Student: The target is an acylphosphatase from the Parcubacteria group: MPRAHSKVALRVVRNDESRVRFPVSPQKMPKHLNILISGAVQGVFFRAHAKKKADELGITGFVMNQRDRRVYIEAEGPAGALQQLVDWCKEGPDSAEVSSVEIKEGKVVNFSDFQIKY
The starting nanobody, numbered sequentially along its chain, is: QVQLQESGGGLVQAGGSLRLSCAVSGSLSNFVFMGWYRQAPGKQREFVASIDKKGKTYYRDSVKGRFTISRDNAKNTVYLQMNSLKPEDTAVYYCNAIAEDEYGDDPGPEYWGQGTQVTVSS

This is the structural model for those sequences.
Amino acid sequence: MPRAHSKVALRVVRNDESRVRFPVSPQKMPKHLNILISGAVQGVFFRAHAKKKADELGITGFVMNQRDRRVYIEAEGPAGALQQLVDWCKEGPDSAEVSSVEIKEGKVVNFSDFQIKY
Amino acid sequence: QVQLQESGGGLVQAGGSLRLSCAVSGSLSNFVFMGWYRQAPGKQREFVASIDKKGKTYYRDSVKGRFTISRDNAKNTVYLQMNSLKPEDTAVYYCNAIAEDEYGDDPGPEYWGQGTQVTVSS
């Protein structure tokens, strides 16, 4: 009788988890990050690579170049996926030279895809 | 004016194979990335695979080892070889490309094909 899925599993810390192998509840609430990337990061295909990385991770949002030569990302998705995107941003594509990555949490706006803004 | 035209979709039994093609109006060297996305009924469009100008390939985890993306510059065509197909691979598959900008050092526009249906029956 597999019907009890929607409510819920509680994680019980025991020396057995048989239990723990309950289905985990549905997706975590998405988070929203504003990410500001400094360095030699424009003109090196940063936005194209960021889009592909975000798409691989199932992240929505956008990436754009700023007038002050930085790259700006707003990204929404599960916290684990967002952390992977942030870790990638610390290196960027091969031609980039990232000097810093600044991160602020923002309000979820529910982007439908990940876009390059021009 | 860039056009992407997919072909090769169809109905196949689980365990079977299909090869999708995406013919491009223009040189493949004009694009930073070429790739494939798919959308099943009632689901969001999802990334499947991509290939960059240097030939490096990228795959969603669920297709890795079963699907292979490749390119043929002489034919201006990108391929997706899909092996060991499963019913959950059923979707409309879209070709996607990200162009270089006019200076060749940053991304330009993104282009999409119209899609080709892949249906995997059990």

Tutor: All structures and outcomes here are computed rather than measured, with binding predicted from a model's score for the interface.

Student: What do the binder mutations Y58->F and G104->S do?

Tutor: The mutant ranks higher and becomes the running best. In CDR2, F58 lies against target E56 as the tyrosine did, so the hydroxyl seems dispensable. In CDR3, G104 grazed target F45, while serine makes no lasting contact. Binder I98 also picks up target K52, but these small differences don't clearly explain the gain.

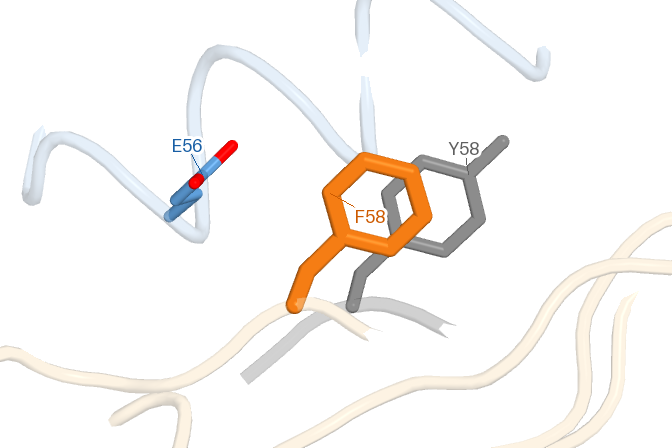
Y58->F beside target E56, with the old side chain gray, the new one orange and target residues blue. Only one of the repeated predictions is pictured each time, with dashes for its possible hydrogen bonds; the text goes by what most predictions agree on, which may be fewer bonds.

Student: With those two kept, what about S50->G and D106->A?

Tutor: That is far inferior by the score, and the model cannot place the binder reliably. S50 in CDR2 only brushed target K52, while D106 in CDR3 hydrogen-bonded to target R47 through backbone. Glycine adds flexibility and alanine removes a charge; either might unsettle the fit.

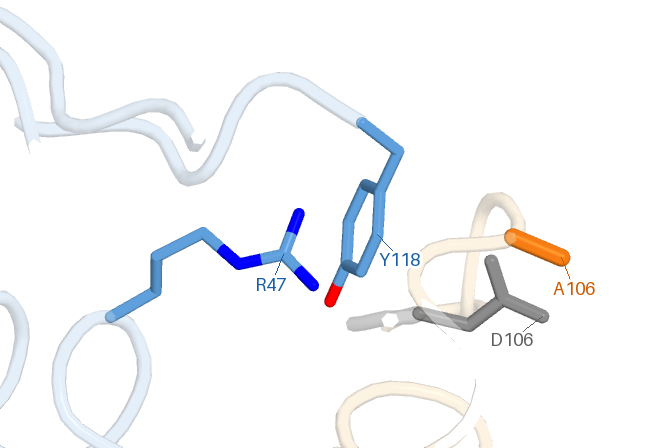
D106->A with target R47 and Y118.

Student: And S50->R with D105->Q?

Tutor: It is much less likely to bind, by the model, and has no dependable pose. Arginine puts a long, positive side chain near target K52, which could repel it. In CDR3, D105 made backbone hydrogen bonds with target R47 and N65, and glutamine removes a negative charge near that arginine.

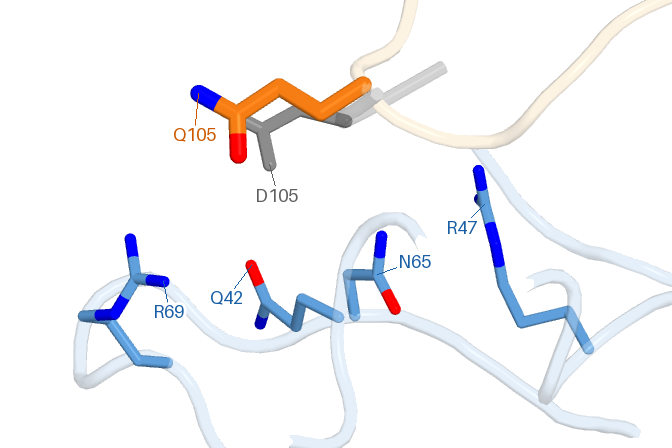
D105->Q with target Q42, R47, N65 and R69.

Student: How do N96->R and D101->Y, both in CDR3, fare?

Tutor: They rank far lower, with no trustworthy placement. N96 hydrogen-bonded to target K52, and arginine is poorly suited to accepting a bond from lysine. D101 had no stable contact, so suspicion leans toward position 96, without proof.

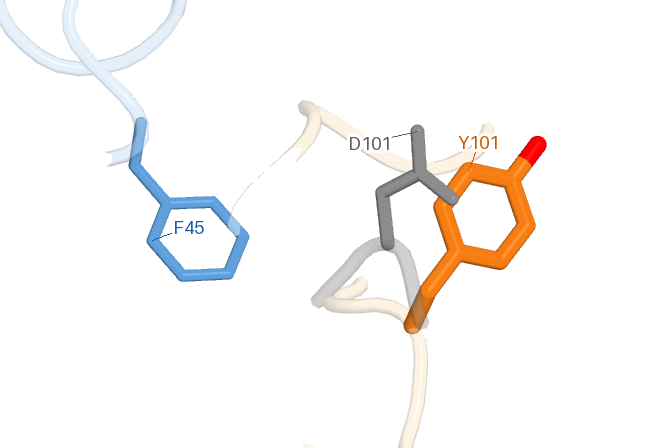
D101->Y overlaid on the earlier pose, near target F45.

Student: What happens with F33->L and E110->K?

Tutor: By the score, this mutant is far inferior, and its docking is uncertain. F33 in CDR1 lay across target A48, H49 and K52, a helical surface that leucine may cover less well. E110 in CDR3 formed a salt bridge with target K51, and lysine would turn that attraction into repulsion.

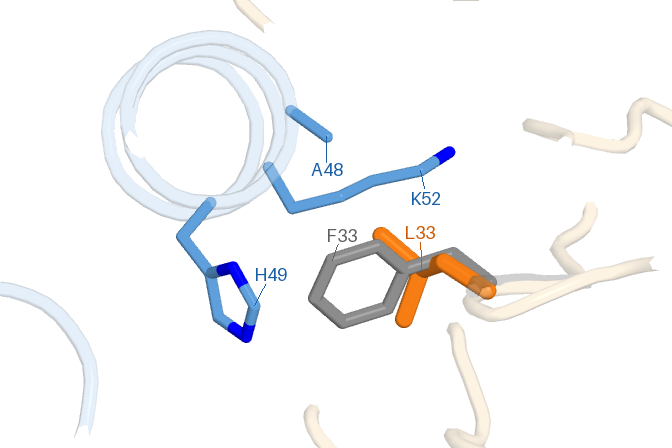
F33->L overlaid on the earlier pose, with target A48, H49 and K52.

Student: Suppose the mutations are F33->M and P107->F?

Tutor: The model finds binding much less likely and settles on no convincing pose. Methionine trades the flat ring at 33 for a flexible chain. P107 in CDR3 nestled against target R47, I116 and Y118, where phenylalanine may be too bulky.

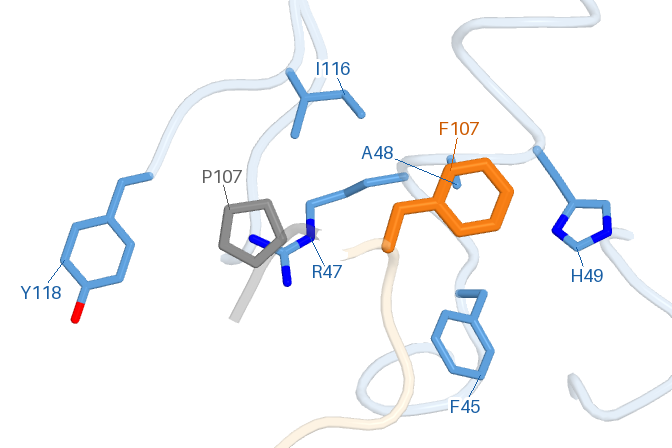
P107->F overlaid on the earlier pose, with target F45, R47, A48, I116 and Y118.

Student: What about Y103->D and P107->D in CDR3?

Tutor: This mutant ranks far higher and is the new running best. Position 103 has no persistent contact before or after. D107 gives up the proline's contacts with target I116 and Y118, but sits against F45, R47 and A48, forms a salt bridge with R47, and hydrogen-bonds to the backbone of R47 and A48.

Those two lie near the start of a helix, where free backbone NH groups typically welcome a carboxylate. Binder D106 also gains contact with target G43 and a hydrogen bond to the F45 backbone, and binder I98 reaches target A48. D107 is the likelier cause, though the mutations are not separated.

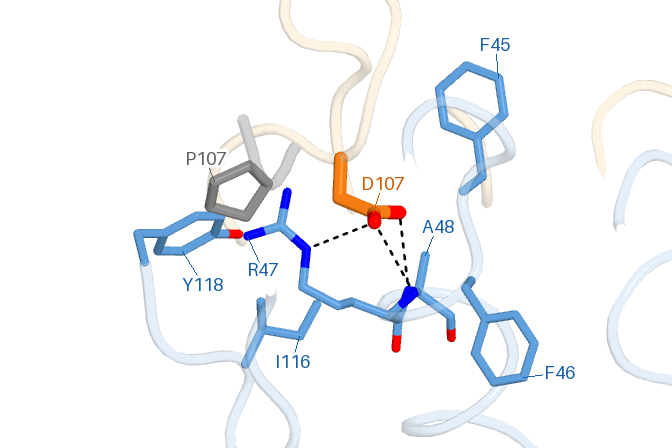
P107->D with target F45, F46, R47, A48, I116 and Y118.

Student: Carrying both aspartates forward, what do F33->Q and E100->Y give?

Tutor: A far inferior design by the score. Q33 only skims target A48 and K52 and loses H49, while Y100 in CDR3 rests on target F45 as glutamate did. The binder shifts: its V32 leaves target A48, and its framework Y37 and CDR3 N96 lose their hydrogen bonds to target K52. The ring at 33 may help hold that arrangement together.

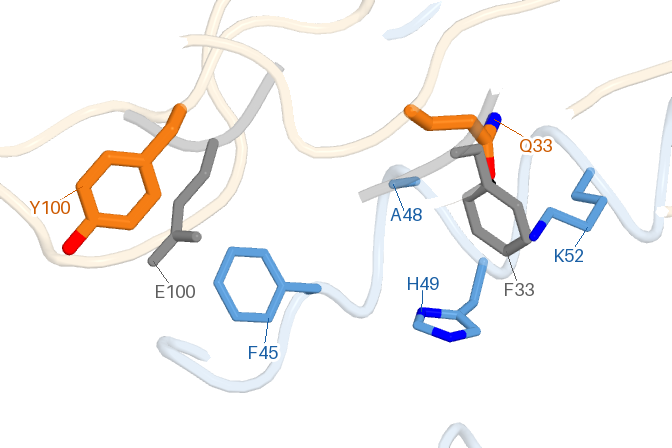
F33->Q and E100->Y with target F45, A48, H49 and K52.

Student: How about K54->S with D106->F?

Tutor: It ranks much lower, and no reliable complex emerges. K54 in CDR2 had a salt bridge to target D94. D106 hydrogen-bonded to target N65 and the backbone of G43 and F45, and paired with the charge of R47. Serine cannot form a salt bridge, and a phenyl ring cannot replace that polar network.

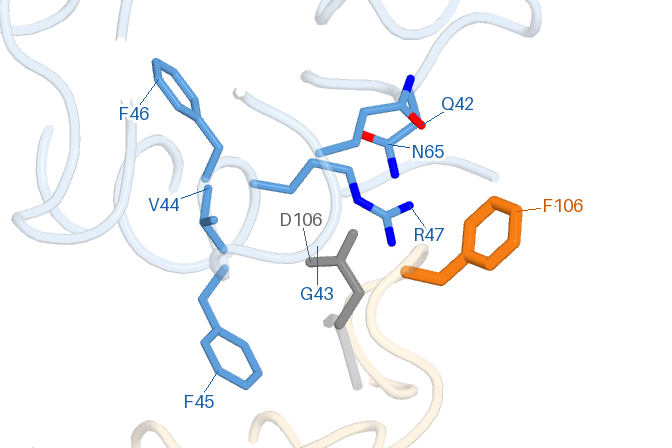
D106->F with target Q42 through R47 and N65.

Student: And V32->P with D106->T?

Tutor: This one is far less likely to bind, by the model, with its position unresolved. V32 in CDR1 leaned on target F45 and A48, and proline could distort its loop. Threonine at 106 can hydrogen-bond but has no charge to offer target R47.

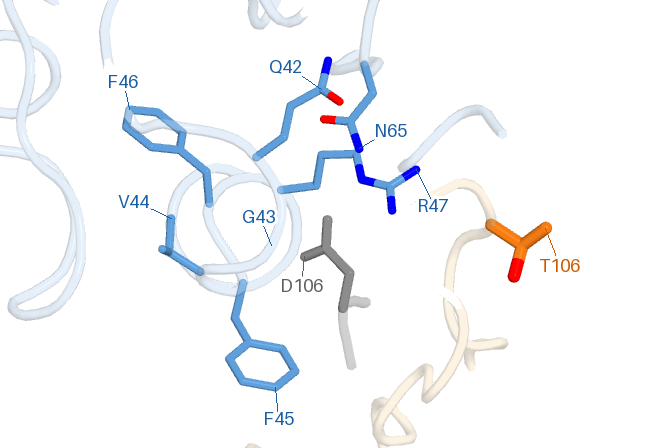
D106->T overlaid on the earlier pose, with target Q42 through R47 and N65.

Student: What comes of I98->T and D105->N?

Tutor: The score marks them as far inferior, and the pose is unreliable. I98 in CDR3 fitted among target A48, K51, K52 and I116; threonine offers less nonpolar surface to those residues, including the lysines' carbon chains. D105 only grazed target G43 and F45 in the running best, though its charge could still matter.

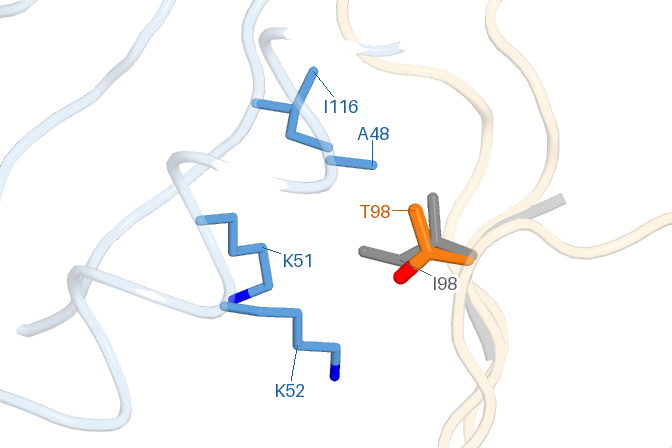
I98->T overlaid on the earlier pose, with target A48, K51, K52 and I116.

Student: What if E100->G accompanies D106->T?

Tutor: The mutant ranks far below the running best, without a credible pose. Glycine removes the side chain that lay on target F45, and threonine again removes the carboxylate by target R47. Two losses sharing D106->T cast suspicion on it, but each includes another plausible cause.

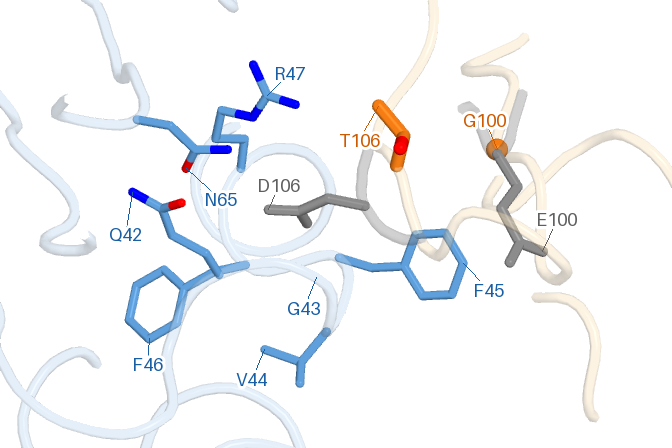
D106->T and E100->G with target Q42 through R47 and N65.

Student: How does I98->Y with E100->M compare?

Tutor: By the model, it is much less likely to bind. Y98 retains target K51 and I116 but loses A48 and K52, while M100 still meets target F45. Binder V32 loses target A48, and binder E110 no longer packs against target K51. The larger ring may fit less snugly than isoleucine.

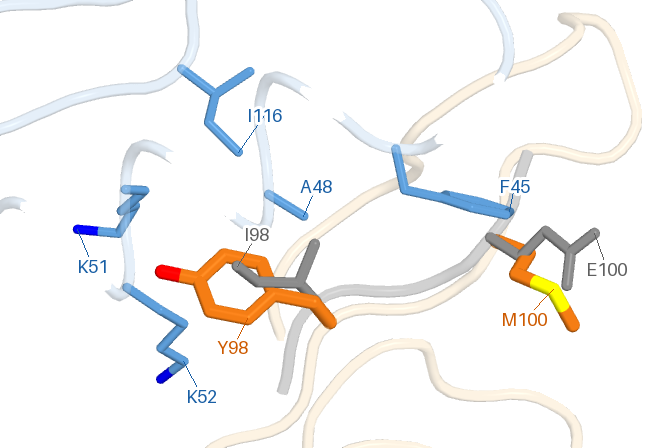
I98->Y and E100->M with target F45, A48, K51, K52 and I116.

Student: And F58->Y with E110->D?

Tutor: Far inferior by the score, with no well-defined placement. Tyrosine restores the starting residue, which also lay against target E56. Aspartate keeps the charge at 110 but is one carbon shorter, perhaps too short to pair well with target K51.

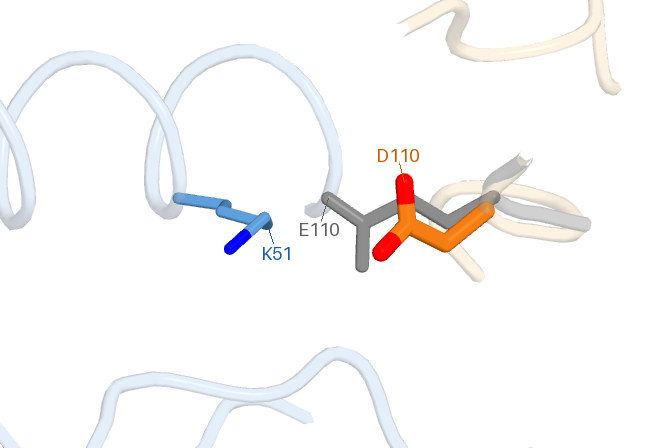
E110->D overlaid on the earlier pose, with target K51.

Student: What do F33->Y and P109->Q do?

Tutor: They rank much lower. Y33 keeps target H49 and K52 but loses A48, and binder Y37 loses its hydrogen bond to K52. In CDR3, P109 brushed target Y118, whereas glutamine holds no contact. The added hydroxyl may displace the ring, or the loop may miss proline's stiffness.

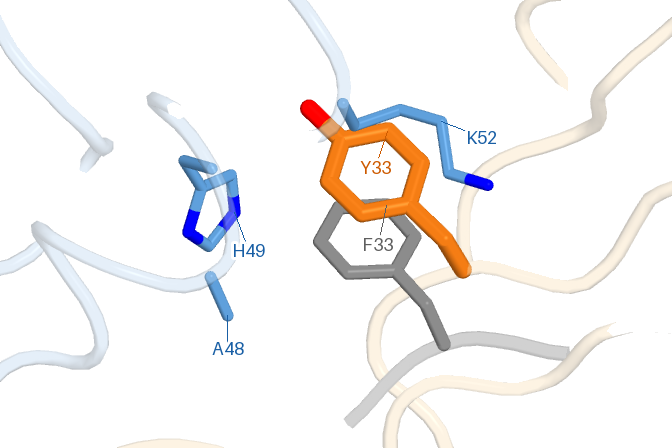
F33->Y with target A48, H49 and K52.

Student: What about D106->Y and G108->V?

Tutor: Binding is far less likely, by the model. Y106 abandons the aspartate's network and only grazes target Y118. G108 had a backbone hydrogen bond with Y118; valine lies against target I116 instead. The binder moves, bringing its F58 onto target K52, while its Y37 and N96 lose their bonds to that lysine and its I98 leaves I116. The new packing apparently cannot compensate.

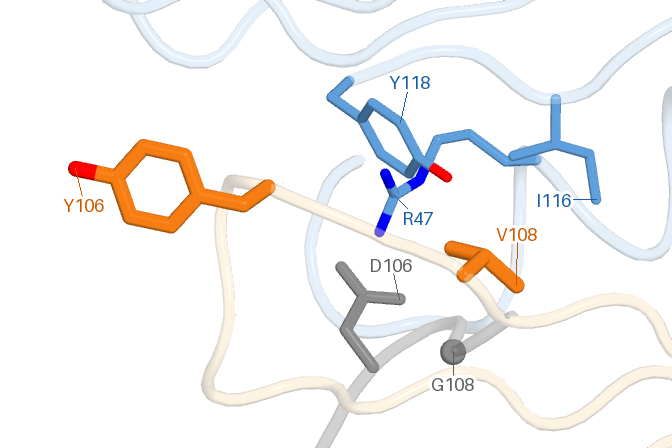
D106->Y and G108->V with target R47, I116 and Y118, the old binder overlaid on the new pose.

Student: How do I98->F and G108->S fare?

Tutor: The pair is far inferior by the score. F98 keeps target A48, K51 and I116 but loses K52. S108 merely skims target F45, A48 and Y118, without glycine's hydrogen bond. Binder framework Q44 gains target S112, but binder V32 loses A48, and Y37 and N96 again release K52. Extra bulk at either position could be responsible.

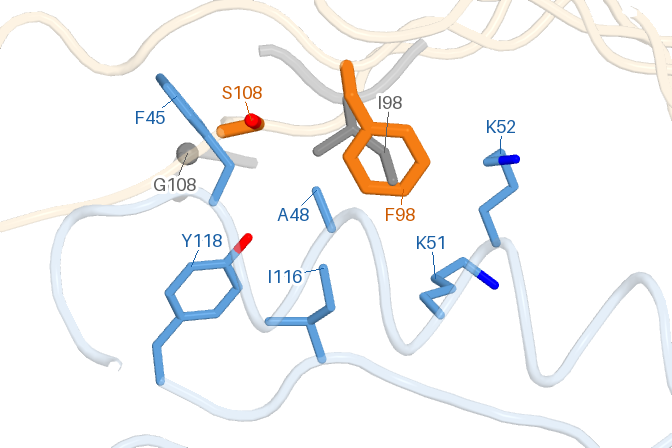
I98->F and G108->S with target F45, A48, K51, K52, I116 and Y118.

Student: And I98->V with E110->D?

Tutor: It ranks far lower, and the model is unsure where the binder sits. Both side chains keep their chemistry but lose a carbon, and both touched target K51. Reach may therefore matter, although neither shortening is tested alone.

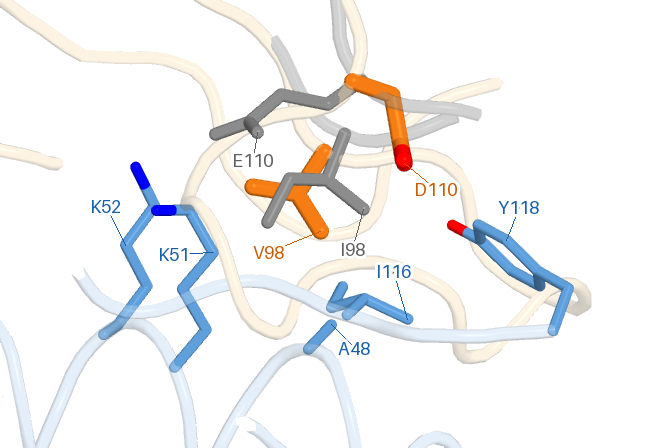
I98->V and E110->D overlaid on the earlier pose, with target A48, K51, K52, I116 and Y118.

Student: What happens with F58->L and E110->Y?

Tutor: The model makes this mutant much less likely to bind. L58 touches target K52 instead of E56, and Y110 lies against target I116, giving up the salt bridge to K51. Packing seems a poor substitute for that charge pair, though the lost ring at 58 may contribute.

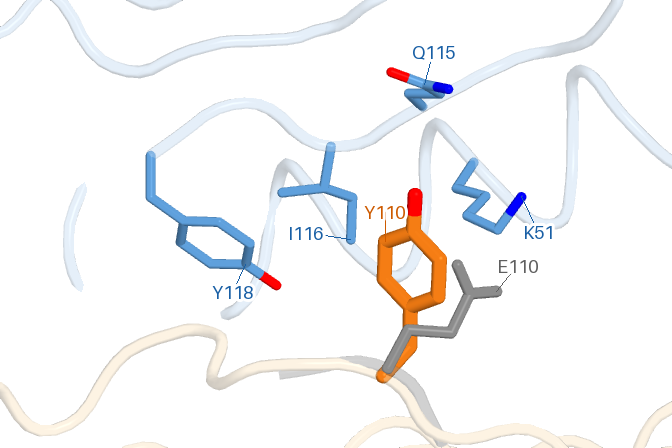
E110->Y with target K51, Q115, I116 and Y118.

Student: Which design is best overall?

Tutor: The one carrying Y58->F, Y103->D, G104->S and P107->D. It ranks far above the start, with a moderately confident predicted interface: QVQLQESGGGLVQAGGSLRLSCAVSGSLSNFVFMGWYRQAPGKQREFVASIDKKGKTFYRDSVKGRFTISRDNAKNTVYLQMNSLKPEDTAVYYCNAIAEDEDSDDDGPEYWGQGTQVTVSS

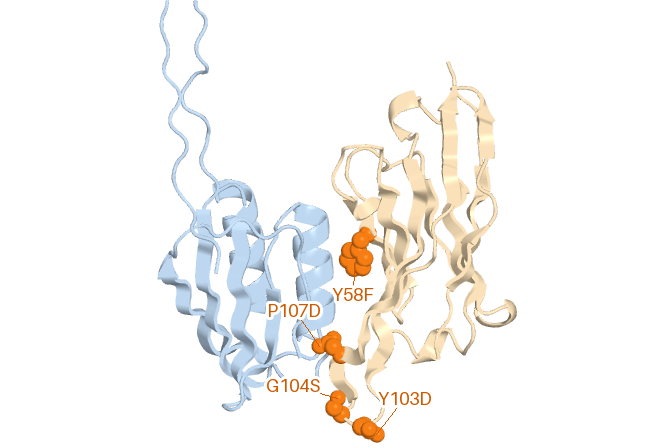
The whole final complex, target pale blue and binder pale orange, with side chains that differ from the start as orange spheres.

Student: So what does this target want from a binder?

Tutor: The predictions favor aspartates at binder 106 and 107, meeting target R47 and the backbone around the start of its helix. Along that helix, they favor phenylalanine at 33 and isoleucine at 98 for packing, Y37 and N96 as hydrogen-bond partners for target K52, and glutamate at 110 for target K51. Around these, binder V32 and E100 cover target F45, F47 and F58 meet target E56, K54 pairs with target D94, and G108 bonds to target Y118.

They disfavor positive charges facing the target's K51 and K52, neutral replacements for D106, replacing F33, resizing I98, shortening E110 and adding a side chain at 108. Since every mutant carries two mutations, each single-position preference remains an inference.